# Fitting a nanobody to a Fic family protein

How does a binder cover a surface where oily side chains sit beside charged ones? Burying hydrocarbon is generally favorable, but a polar group stripped of water needs a new partner. This largely helical site on a Fic family protein from Bacteroidales poses both problems.

Target sequence: MLIQKMEDSYMTMRDMADVCDIKDLKYFRESYIIPPLEDELIERLYSNQPKHPKQKYRLTEAAKEWLTGKN

Starting nanobody: QVQLQESGGGLVQAGGSLRLSCAKSGRNSLVLSVGWFRQAPGKEREFVAAISGIGGDTNYADSVKGRFTILRDKGMNTAYLQMNSLEPEDTAVYYCAALMVVPRGGGYGIFWGQGTQVTVSS

The two are predicted to dock like this:
Amino acid sequence: MLIQKMEDSYMTMRDMADVCDIKDLKYFRESYIIPPLEDELIERLYSNQPKHPKQKYRLTEAAKEWLTGKN
Amino acid sequence: QVQLQESGGGLVQAGGSLRLSCAKSGRNSLVLSVGWFRQAPGKEREFVAAISGIGGDTNYADSVKGRFTILRDKGMNTAYLQMNSLEPEDTAVYYCAALMVVPRGGGYGIFWGQGTQVTVSS
């Protein structure tokens, strides 16, 4: 079965950079990924291995609450 | 410079359907979440629906559950709100909003569209 993955789906940094049409992954990581990671708006799949070669990211529950205004 | 533009609003009879679109311009932003809000005259703006930009998690206000569906394209350049079984109480200006990473500051912001009118006649 093709797995429909809804919430909790993870994306690679390459996938996210492609959405933004940014080819420089070092720049993308420093400008787009690190800041929301530090503020816990996104989180790593492999939290114990920040440089894991298959690392992925997903939106945290805190970030999901930003738009709804539940805070 | 990132801008959001809503489209698809209009006049529809009760029981009818509309699909709203929210298009993002400015390809240098990362969309973390997109949502729809609405405001009727004299009332506060209220949450309608949201969808995660890094997955597919959705959330809906109780008043629209089962009637409205939020969707997005794979590139997150466009989000949609499919509105079925419309009622006169759904009449409002509908706004899209997105939580996005701003390229130059590494900061975040909620960016709003200008709104599109939906009018449901009885």
């Amino acid at each position: 079965m093709l797995i429909q993955k809804m919430e909790d789906s993870y994306m690679t940094m390459r996938d996210m950079a492609d959405v933004c049409d940014i080819k420089d992954l070092k720049y993308f990581r420093e400008s787009y990924i690190i800041p929301p990671l530090e503020d816990e708006l996104i989180e790593r799949l492999y939290s114990n291995q920040p440089k894991h070669p298959k690392q992925k990211y997903r939106l945290t529950e805190a970030a999901k609450e930003w738009l709804t205004g539940k805070n | 410079q990132v801008q959001l533009q809503e489209s698809g609003g209009g006049l529809v009879q009760a029981g009818g359907s509309l699909r709203l679109s929210c298009a993002k311009s400015g390809r240098n932003s990362l969309v973390l979440s997109v949502g729809w809000f609405r405001q009727a005259p004299g009332k506060e703006r209220e949450f309608v629906a949201a969808i995660s930009g890094i997955g597919g998690d959705t959330n809906y206000a109780d008043s629209v559950k089962g009637r409205f569906t939020i969707l997005r394209d794979k590139g997150m350049n466009t989000a949609y709100l499919q509105m079925n079984s419309l009622e006169p109480e759904d009449t409002a200006v509908y706004y899209c909003a997105a939580l996005m990473v701003v390229p130059r500051g590494g900061g975040y912001g909620i960016f709003w569209g200008q709104g599109t009118q939906v009018t449901v006649s009885s």

All structures and outcomes here are computed, and only experiments could confirm them. Each trial applies script-chosen edits to the current lead, initially the starting nanobody. Numbering is sequential along each chain, not an antibody scheme, and CDR1, CDR2 and CDR3 are the binder's recognition loops. Edited residues always belong to the binder.

## Trial 1: Tyr108Arg + Gly109Tyr

In CDR3, Tyr108 lies against target Pro36, Leu41 and Trp66 and hydrogen-bonds to target Asp39, while Gly109 has no stable contact. The pair brings a large predicted gain and becomes the current lead.

Arg108 makes no lasting contact, but Tyr109 takes over target Pro36, Leu41 and Asp39, hydrogen-bonding to both Asp39 and the backbone of target Pro35. The ring may be better placed here, though neither edit is tested alone.

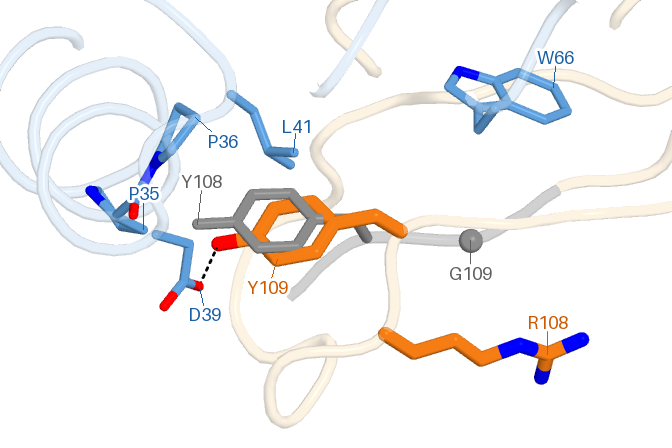
Tyr108Arg + Gly109Tyr, with old side chains gray, new ones orange, and target Pro35, Pro36, Asp39 and Leu41 blue. Only one of the repeated predictions is pictured each time, with dashes for its possible hydrogen bonds; the description keeps to bonds found in a majority of the models.

## Trial 2: Asp57Ser + Ala98Ser + Leu99Gly + Tyr109Asp

Asp57 in CDR2 forms a salt bridge with target Lys64. In CDR3, Ala98 grazes target Trp66, Leu99 meets target Ala63 and Trp66, and Tyr109 bonds to target Asp39. The predicted loss is large, with no reliable binding arrangement. Stripped packing and an acid facing Asp39 could both contribute.

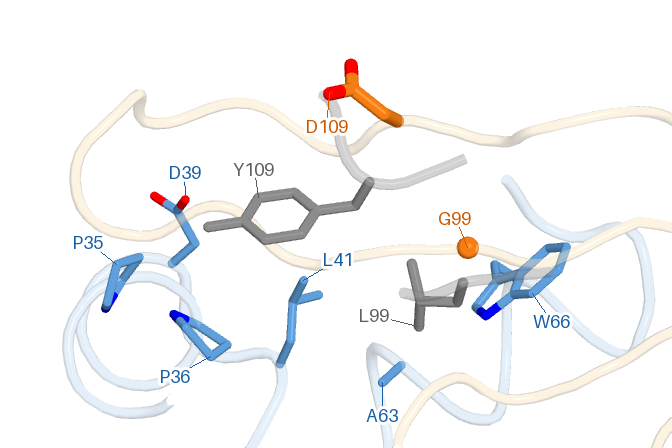
Tyr109Asp + Leu99Gly overlaid on the earlier pose, near target Asp39, Ala63 and Trp66.

## Trial 3: Leu30Ser + Leu32Asp + Ala97Val + Leu99Gln

In CDR1, Leu30 covers target Met16, Cys20, Phe28 and Tyr32, and Leu32 covers target Leu41, Ile42 and Leu59. Ala97 and Leu99 of CDR3 touch target Trp66. A large predicted loss follows, and the binder's placement becomes uncertain. Polar replacements probably suit these oily patches poorly.

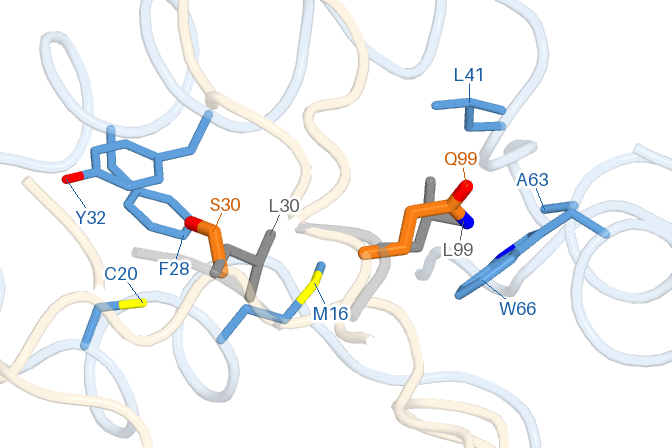
Leu99Gln + Leu30Ser overlaid on the earlier pose, near target Met16, Tyr32 and Trp66.

## Trial 4: Leu30Phe + Leu99Trp

Aromatic rings replace Leu30, beside target Met16 and Phe28, and Leu99, beside target Ala63 and Trp66. The result is a large predicted loss. Phe30 trades target Phe28 for Val19, Trp99 adds target Leu41 and Leu67, and binder Leu32 loses target Ile42. The added bulk may disturb neighboring packing.

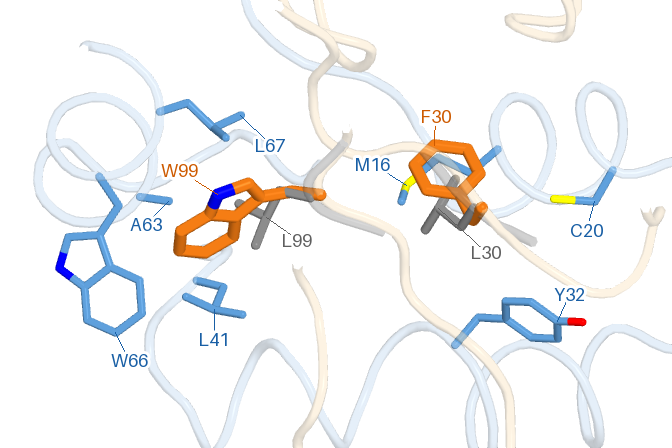
Leu30Phe + Leu99Trp with target Met16, Tyr32, Leu41 and Trp66.

## Trial 5: Gly53Met

Gly53 in CDR2 only brushes target Met11. Predicted binding is essentially unchanged, so the edit is not kept. Met53 is just as marginal a contact, and small shifts elsewhere may cancel out.

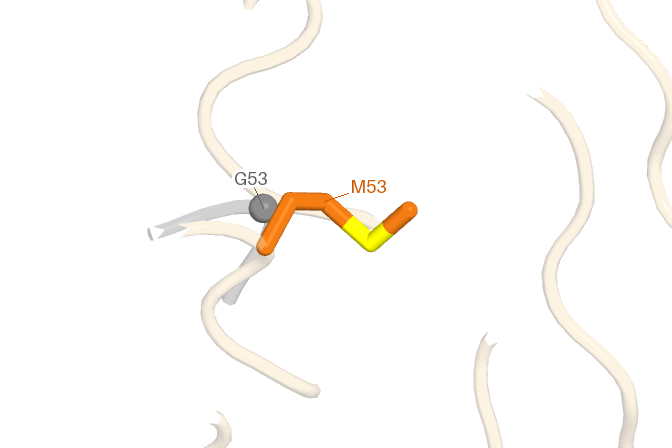
Gly53Met, with no target residue near enough to draw.

## Trial 6: Leu32Phe

Leu32 nestles among target Leu41, Ile42 and Leu59. This edit alone causes a large predicted loss. Phe32 keeps those neighbors and adds target Pro36, so its contacts do not explain the result. A rigid ring may fit less comfortably than branched leucine.

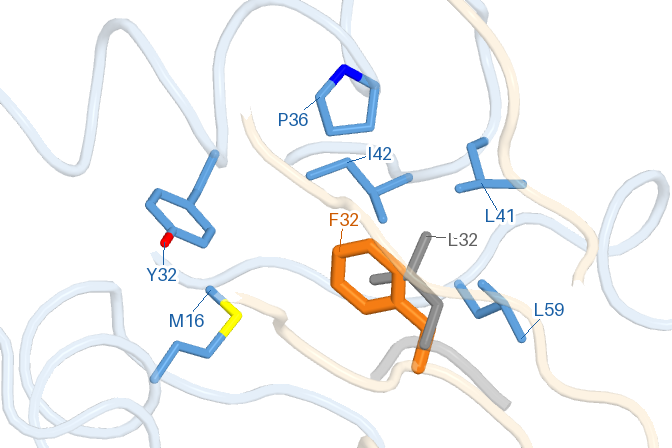
Leu32Phe among target Pro36, Leu41, Ile42 and Leu59.

## Trial 7: Leu32Phe + Ile54Trp + Ala98Tyr + Leu99Phe

Ile54 in CDR2 contacts target Tyr10, Met11, Met16 and Arg58. Leu32 meets target Ile42, while Ala98 and Leu99 border target Trp66. Making them all aromatic gives a large predicted loss and no dependable complex. Crowding is plausible, and Leu32Phe is already costly alone.

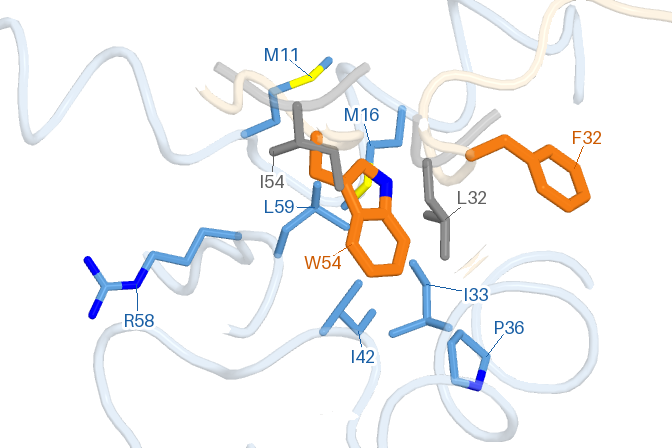
Ile54Trp + Leu32Phe overlaid on the earlier pose, near target Met11, Met16 and Ile42.

## Trial 8: Leu32Glu + Ser33Arg + Ile54Thr + Val101Ala

Leu32 touches target Leu59, its neighbor Ser33 target Leu67, and Ile54 target Met11. Val101 in CDR3 rests on target Tyr32 and Pro36. The variant suffers a large predicted loss and cannot be placed reliably, perhaps because charges now face hydrocarbon while other side chains shrink.

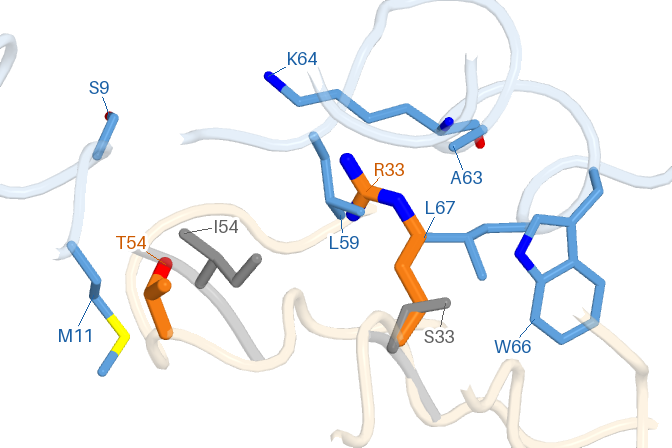
Ser33Arg + Ile54Thr overlaid on the earlier pose, near target Met11, Lys64 and Leu67.

## Trial 9: Ser33Leu

Small, polar Ser33 sits against target Leu67. Leucine delivers a predicted gain and joins the current lead. It retains that contact and reaches target Leu59 and Lys64, likely filling nonpolar space that serine leaves open.

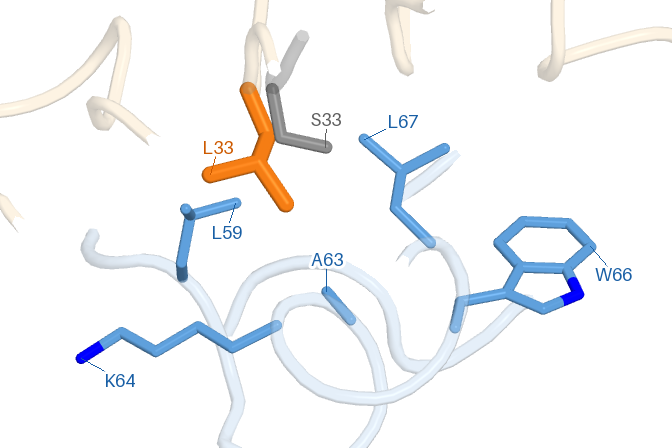
Ser33Leu beside target Leu59, Lys64 and Leu67.

## Trial 10: Asp57Arg + Leu99Ile + Pro103Asp + Tyr109Arg

Asp57 now hydrogen-bonds to target Ser9. In CDR3, Leu99 meets target Ala63 and Trp66, Pro103 meets target Ser31 and Tyr32, and Tyr109 bonds to target Pro35 and Asp39. The outcome is a predicted loss.

Arg109 forms a salt bridge with target Asp39, and Asp103 hydrogen-bonds to target Tyr27. However, Arg57 approaches the like charge of target Lys64, Ile99 packs loosely, and the Pro35 bond disappears. These costs apparently outweigh the new pairings.

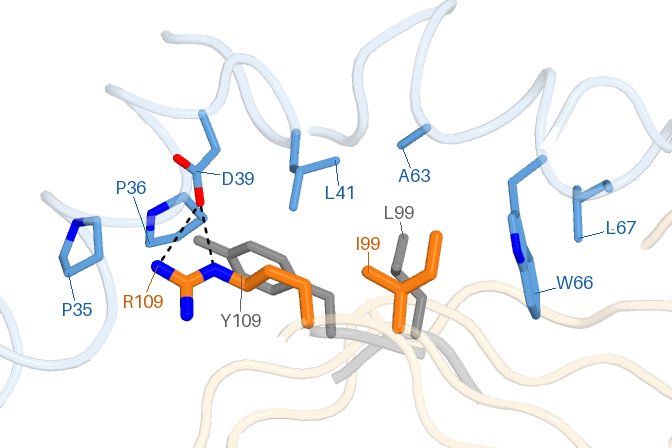
Tyr109Arg + Leu99Ile with target Asp39, Leu41, Ala63 and Trp66.

## Trial 11: Leu32His + Ile54Ser + Pro103Lys + Ile110Pro

Leu32 and Ile54 share target Leu59, Pro103 touches target Tyr32, and Ile110 in CDR3 leans on target Trp66. A large predicted loss leaves no trustworthy pose. Added polarity may weaken packing, and the new proline could distort CDR3.

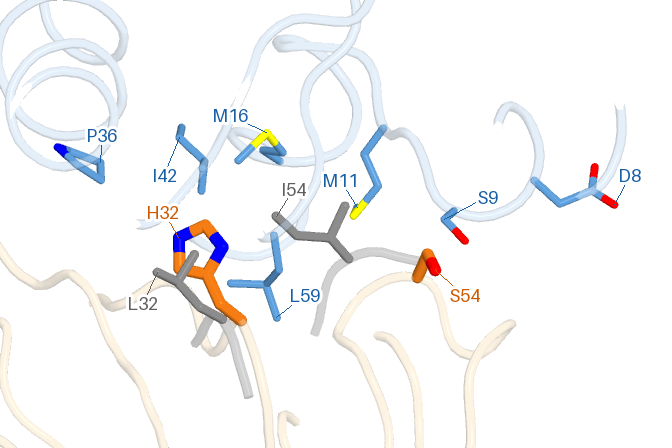
Ile54Ser + Leu32His with target Met11, Met16, Ile42 and Leu59.

## Trial 12: Ser29Gly + Leu30Phe + Ala97Pro + Tyr109Asn

Ser29 in CDR1 skims target Cys20 and Tyr32, which Leu30 contacts more fully. Ala97 grazes target Leu67, and Tyr109 bonds to target Pro35 and Asp39. Together the edits yield a predicted loss. Phe30 adds target Val19 and Pro97 settles against target Leu67, but Asn109 holds nothing steadily. Losing the tyrosine's interactions is one likely contributor.

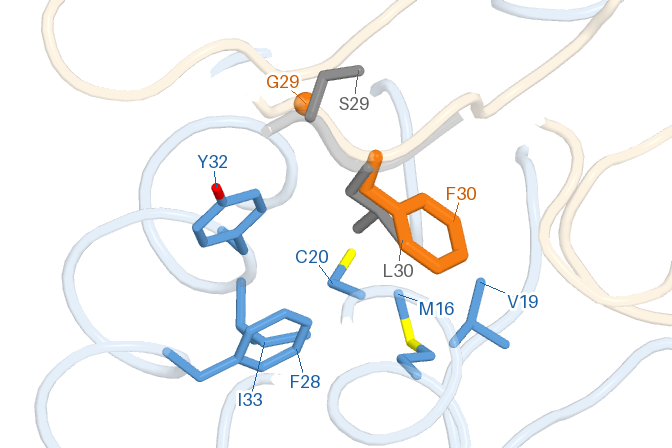
Leu30Phe + Ser29Gly near target Met16, Val19, Cys20 and Tyr32.

## Trial 13: Leu32Ser + Thr58Val + Val101Gln + Ile110Pro

Leu32, Val101 and Ile110 touch target Ile42, Pro36 and Trp66 respectively, while Thr58 in CDR2 has no regular partner. The predicted loss is large and the binding geometry unresolved. Removing several branched, oily contacts probably costs too much.

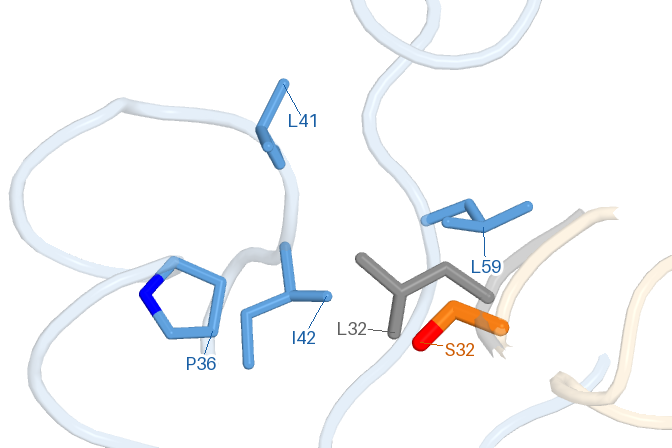
Leu32Ser overlaid on the earlier pose, near target Leu41, Ile42 and Leu59.

## Trial 14: Leu30Arg + Gly53Asp + Pro103Ser + Tyr109Phe

Leu30 and Pro103 both contact target Tyr32, Gly53 lies near target Met11, and Tyr109 hydrogen-bonds to target Asp39. This set produces a large predicted loss, without a credible pose. Charges beside the target's methionines and the missing tyrosine hydroxyl are both suspects.

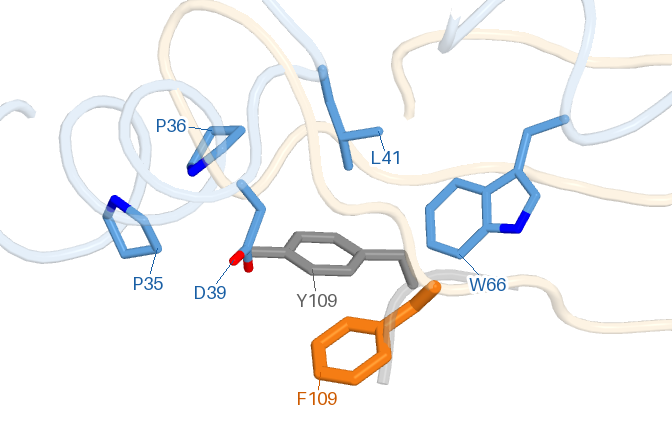
Tyr109Phe overlaid on the earlier pose, near target Pro35, Pro36 and Asp39.

## Trial 15: Ser29Arg + Leu30Val + Leu99Arg + Ile110Ser

Ser29 and Leu30 face target Cys20 and Tyr32, while Leu99 and Ile110 press against target Trp66. The edits bring a large predicted loss. Arg29 stays peripheral, Val30 swaps target Met16 for Phe28, Arg99 loses target Ala63, and Ser110 disengages. Thinner hydrophobic coverage may be responsible.

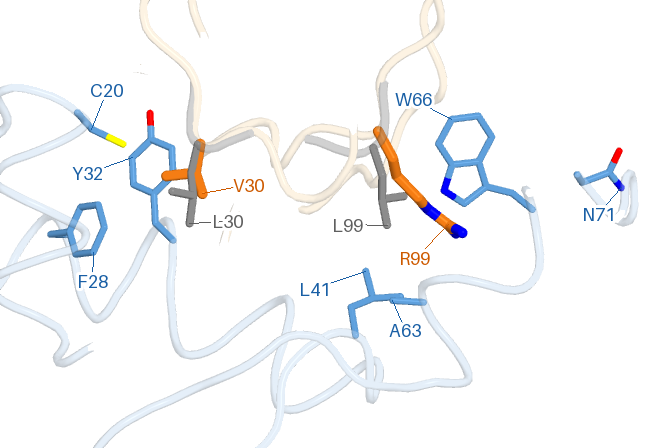
Leu30Val + Leu99Arg with target Cys20, Phe28, Tyr32 and Trp66.

## Trial 16: Asn28Arg + Leu30Met + Gly53Met + Ile54Phe

Asn28 in CDR1 hydrogen-bonds to the backbone of target Cys20, and Leu30 touches target Met16, Cys20 and Tyr32. Gly53 grazes target Met11, while Ile54 contacts target Met11, Met16, Arg58 and Leu59. A predicted gain makes this variant the current lead.

Arg28 bonds to the backbone of target Asp21 and lies along target Ile22. Met30 adds target Phe28, Met53 covers target Met11, Met16 and Val19, and Phe54 extends to target Ile42 and Tyr57. Broader packing probably helps. Gly53Met alone is neutral in an earlier lead, so its new contacts may depend on its neighbors.

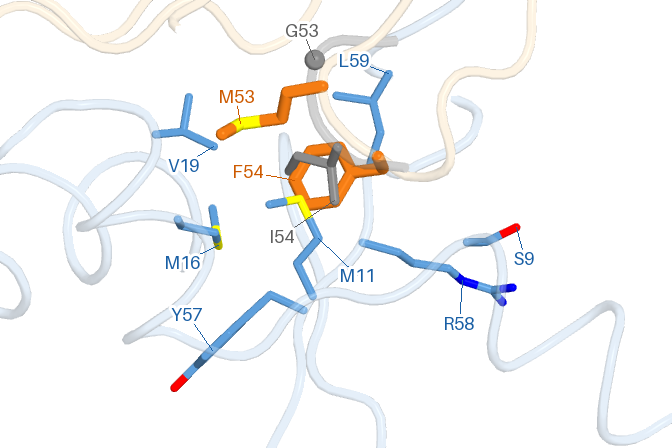
Ile54Phe + Gly53Met against target Met11, Met16, Val19 and Tyr57.

## Trial 17: Leu33Asp + Phe54Ile

Leu33 spans target Leu59 and Leu67, and Phe54 covers the patch around target Met11 and Tyr57. The result is a large predicted loss, with no convincing placement. Since earlier leads tolerate Ile54, burying Asp33 is the likelier cause, though it is not isolated.

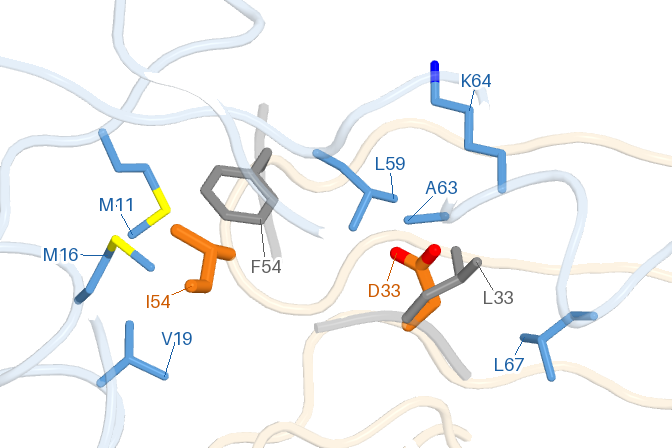
Phe54Ile + Leu33Asp overlaid on the earlier pose, near target Met11, Leu59 and Leu67.

## Trial 18: Tyr109His

Tyr109 rests on target Pro36 and Leu41 and bonds to target Pro35 and Asp39. Predicted binding holds roughly level, and the current lead keeps tyrosine. His109 retains only target Leu41 and the Asp39 hydrogen bond, while binder Leu32 and Leu99 pick up Leu41. A smaller hydrogen-bonding ring may suffice.

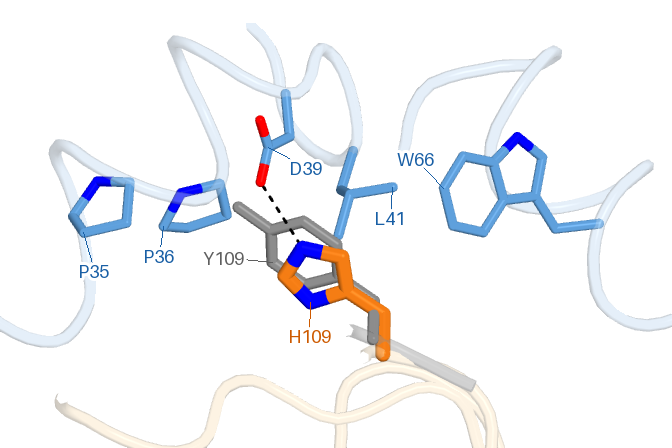
Tyr109His beside target Pro35, Pro36, Asp39 and Leu41.

## The resulting design and what the predictions favor

The best design overall comes from trial 16 and shows a large predicted gain over the start, with a confidently modelled interface. It carries Asn28Arg + Leu30Met + Ser33Leu + Gly53Met + Ile54Phe + Tyr108Arg + Gly109Tyr.

Final sequence: QVQLQESGGGLVQAGGSLRLSCAKSGRRSMVLLVGWFRQAPGKEREFVAAISMFGGDTNYADSVKGRFTILRDKGMNTAYLQMNSLEPEDTAVYYCAALMVVPRGGGRYIFWGQGTQVTVSS

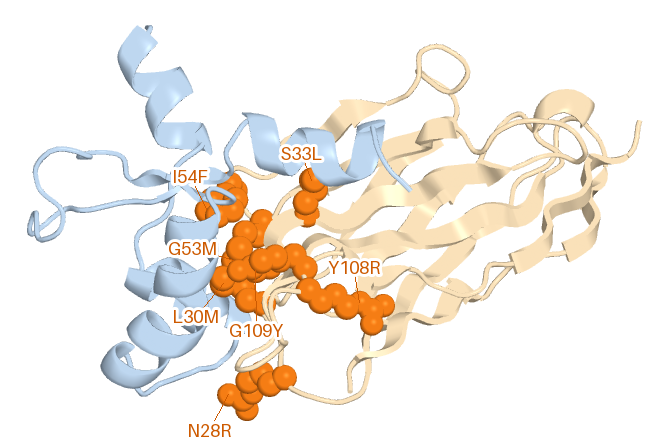
The final complex, with the target pale blue, the binder pale orange and side chains changed from the start as orange spheres.

The predictions favor a broad, carefully sized hydrophobic face. The clearest evidence supports leucines at binder positions 32 and 33, against target Ile42, Leu59 and Leu67. Flexible Met30 and Met53 and aromatic Phe54 surround target Met16, although they are supported only as a group with Arg28. In CDR3, Leu99 and Ile110 cover target Trp66, and Val101 and Pro103 cover target Tyr32. Framework Phe37 and Phe47 meet target Leu67 and Thr68.

At the polar edge, binder position 109 appears to suit a ring that can hydrogen-bond to target Asp39, either tyrosine or histidine. The predictions disfavor phenylalanine at binder position 32, large rings at 30 and 99 together, and combinations that put charged or small polar side chains against the target's oily patches.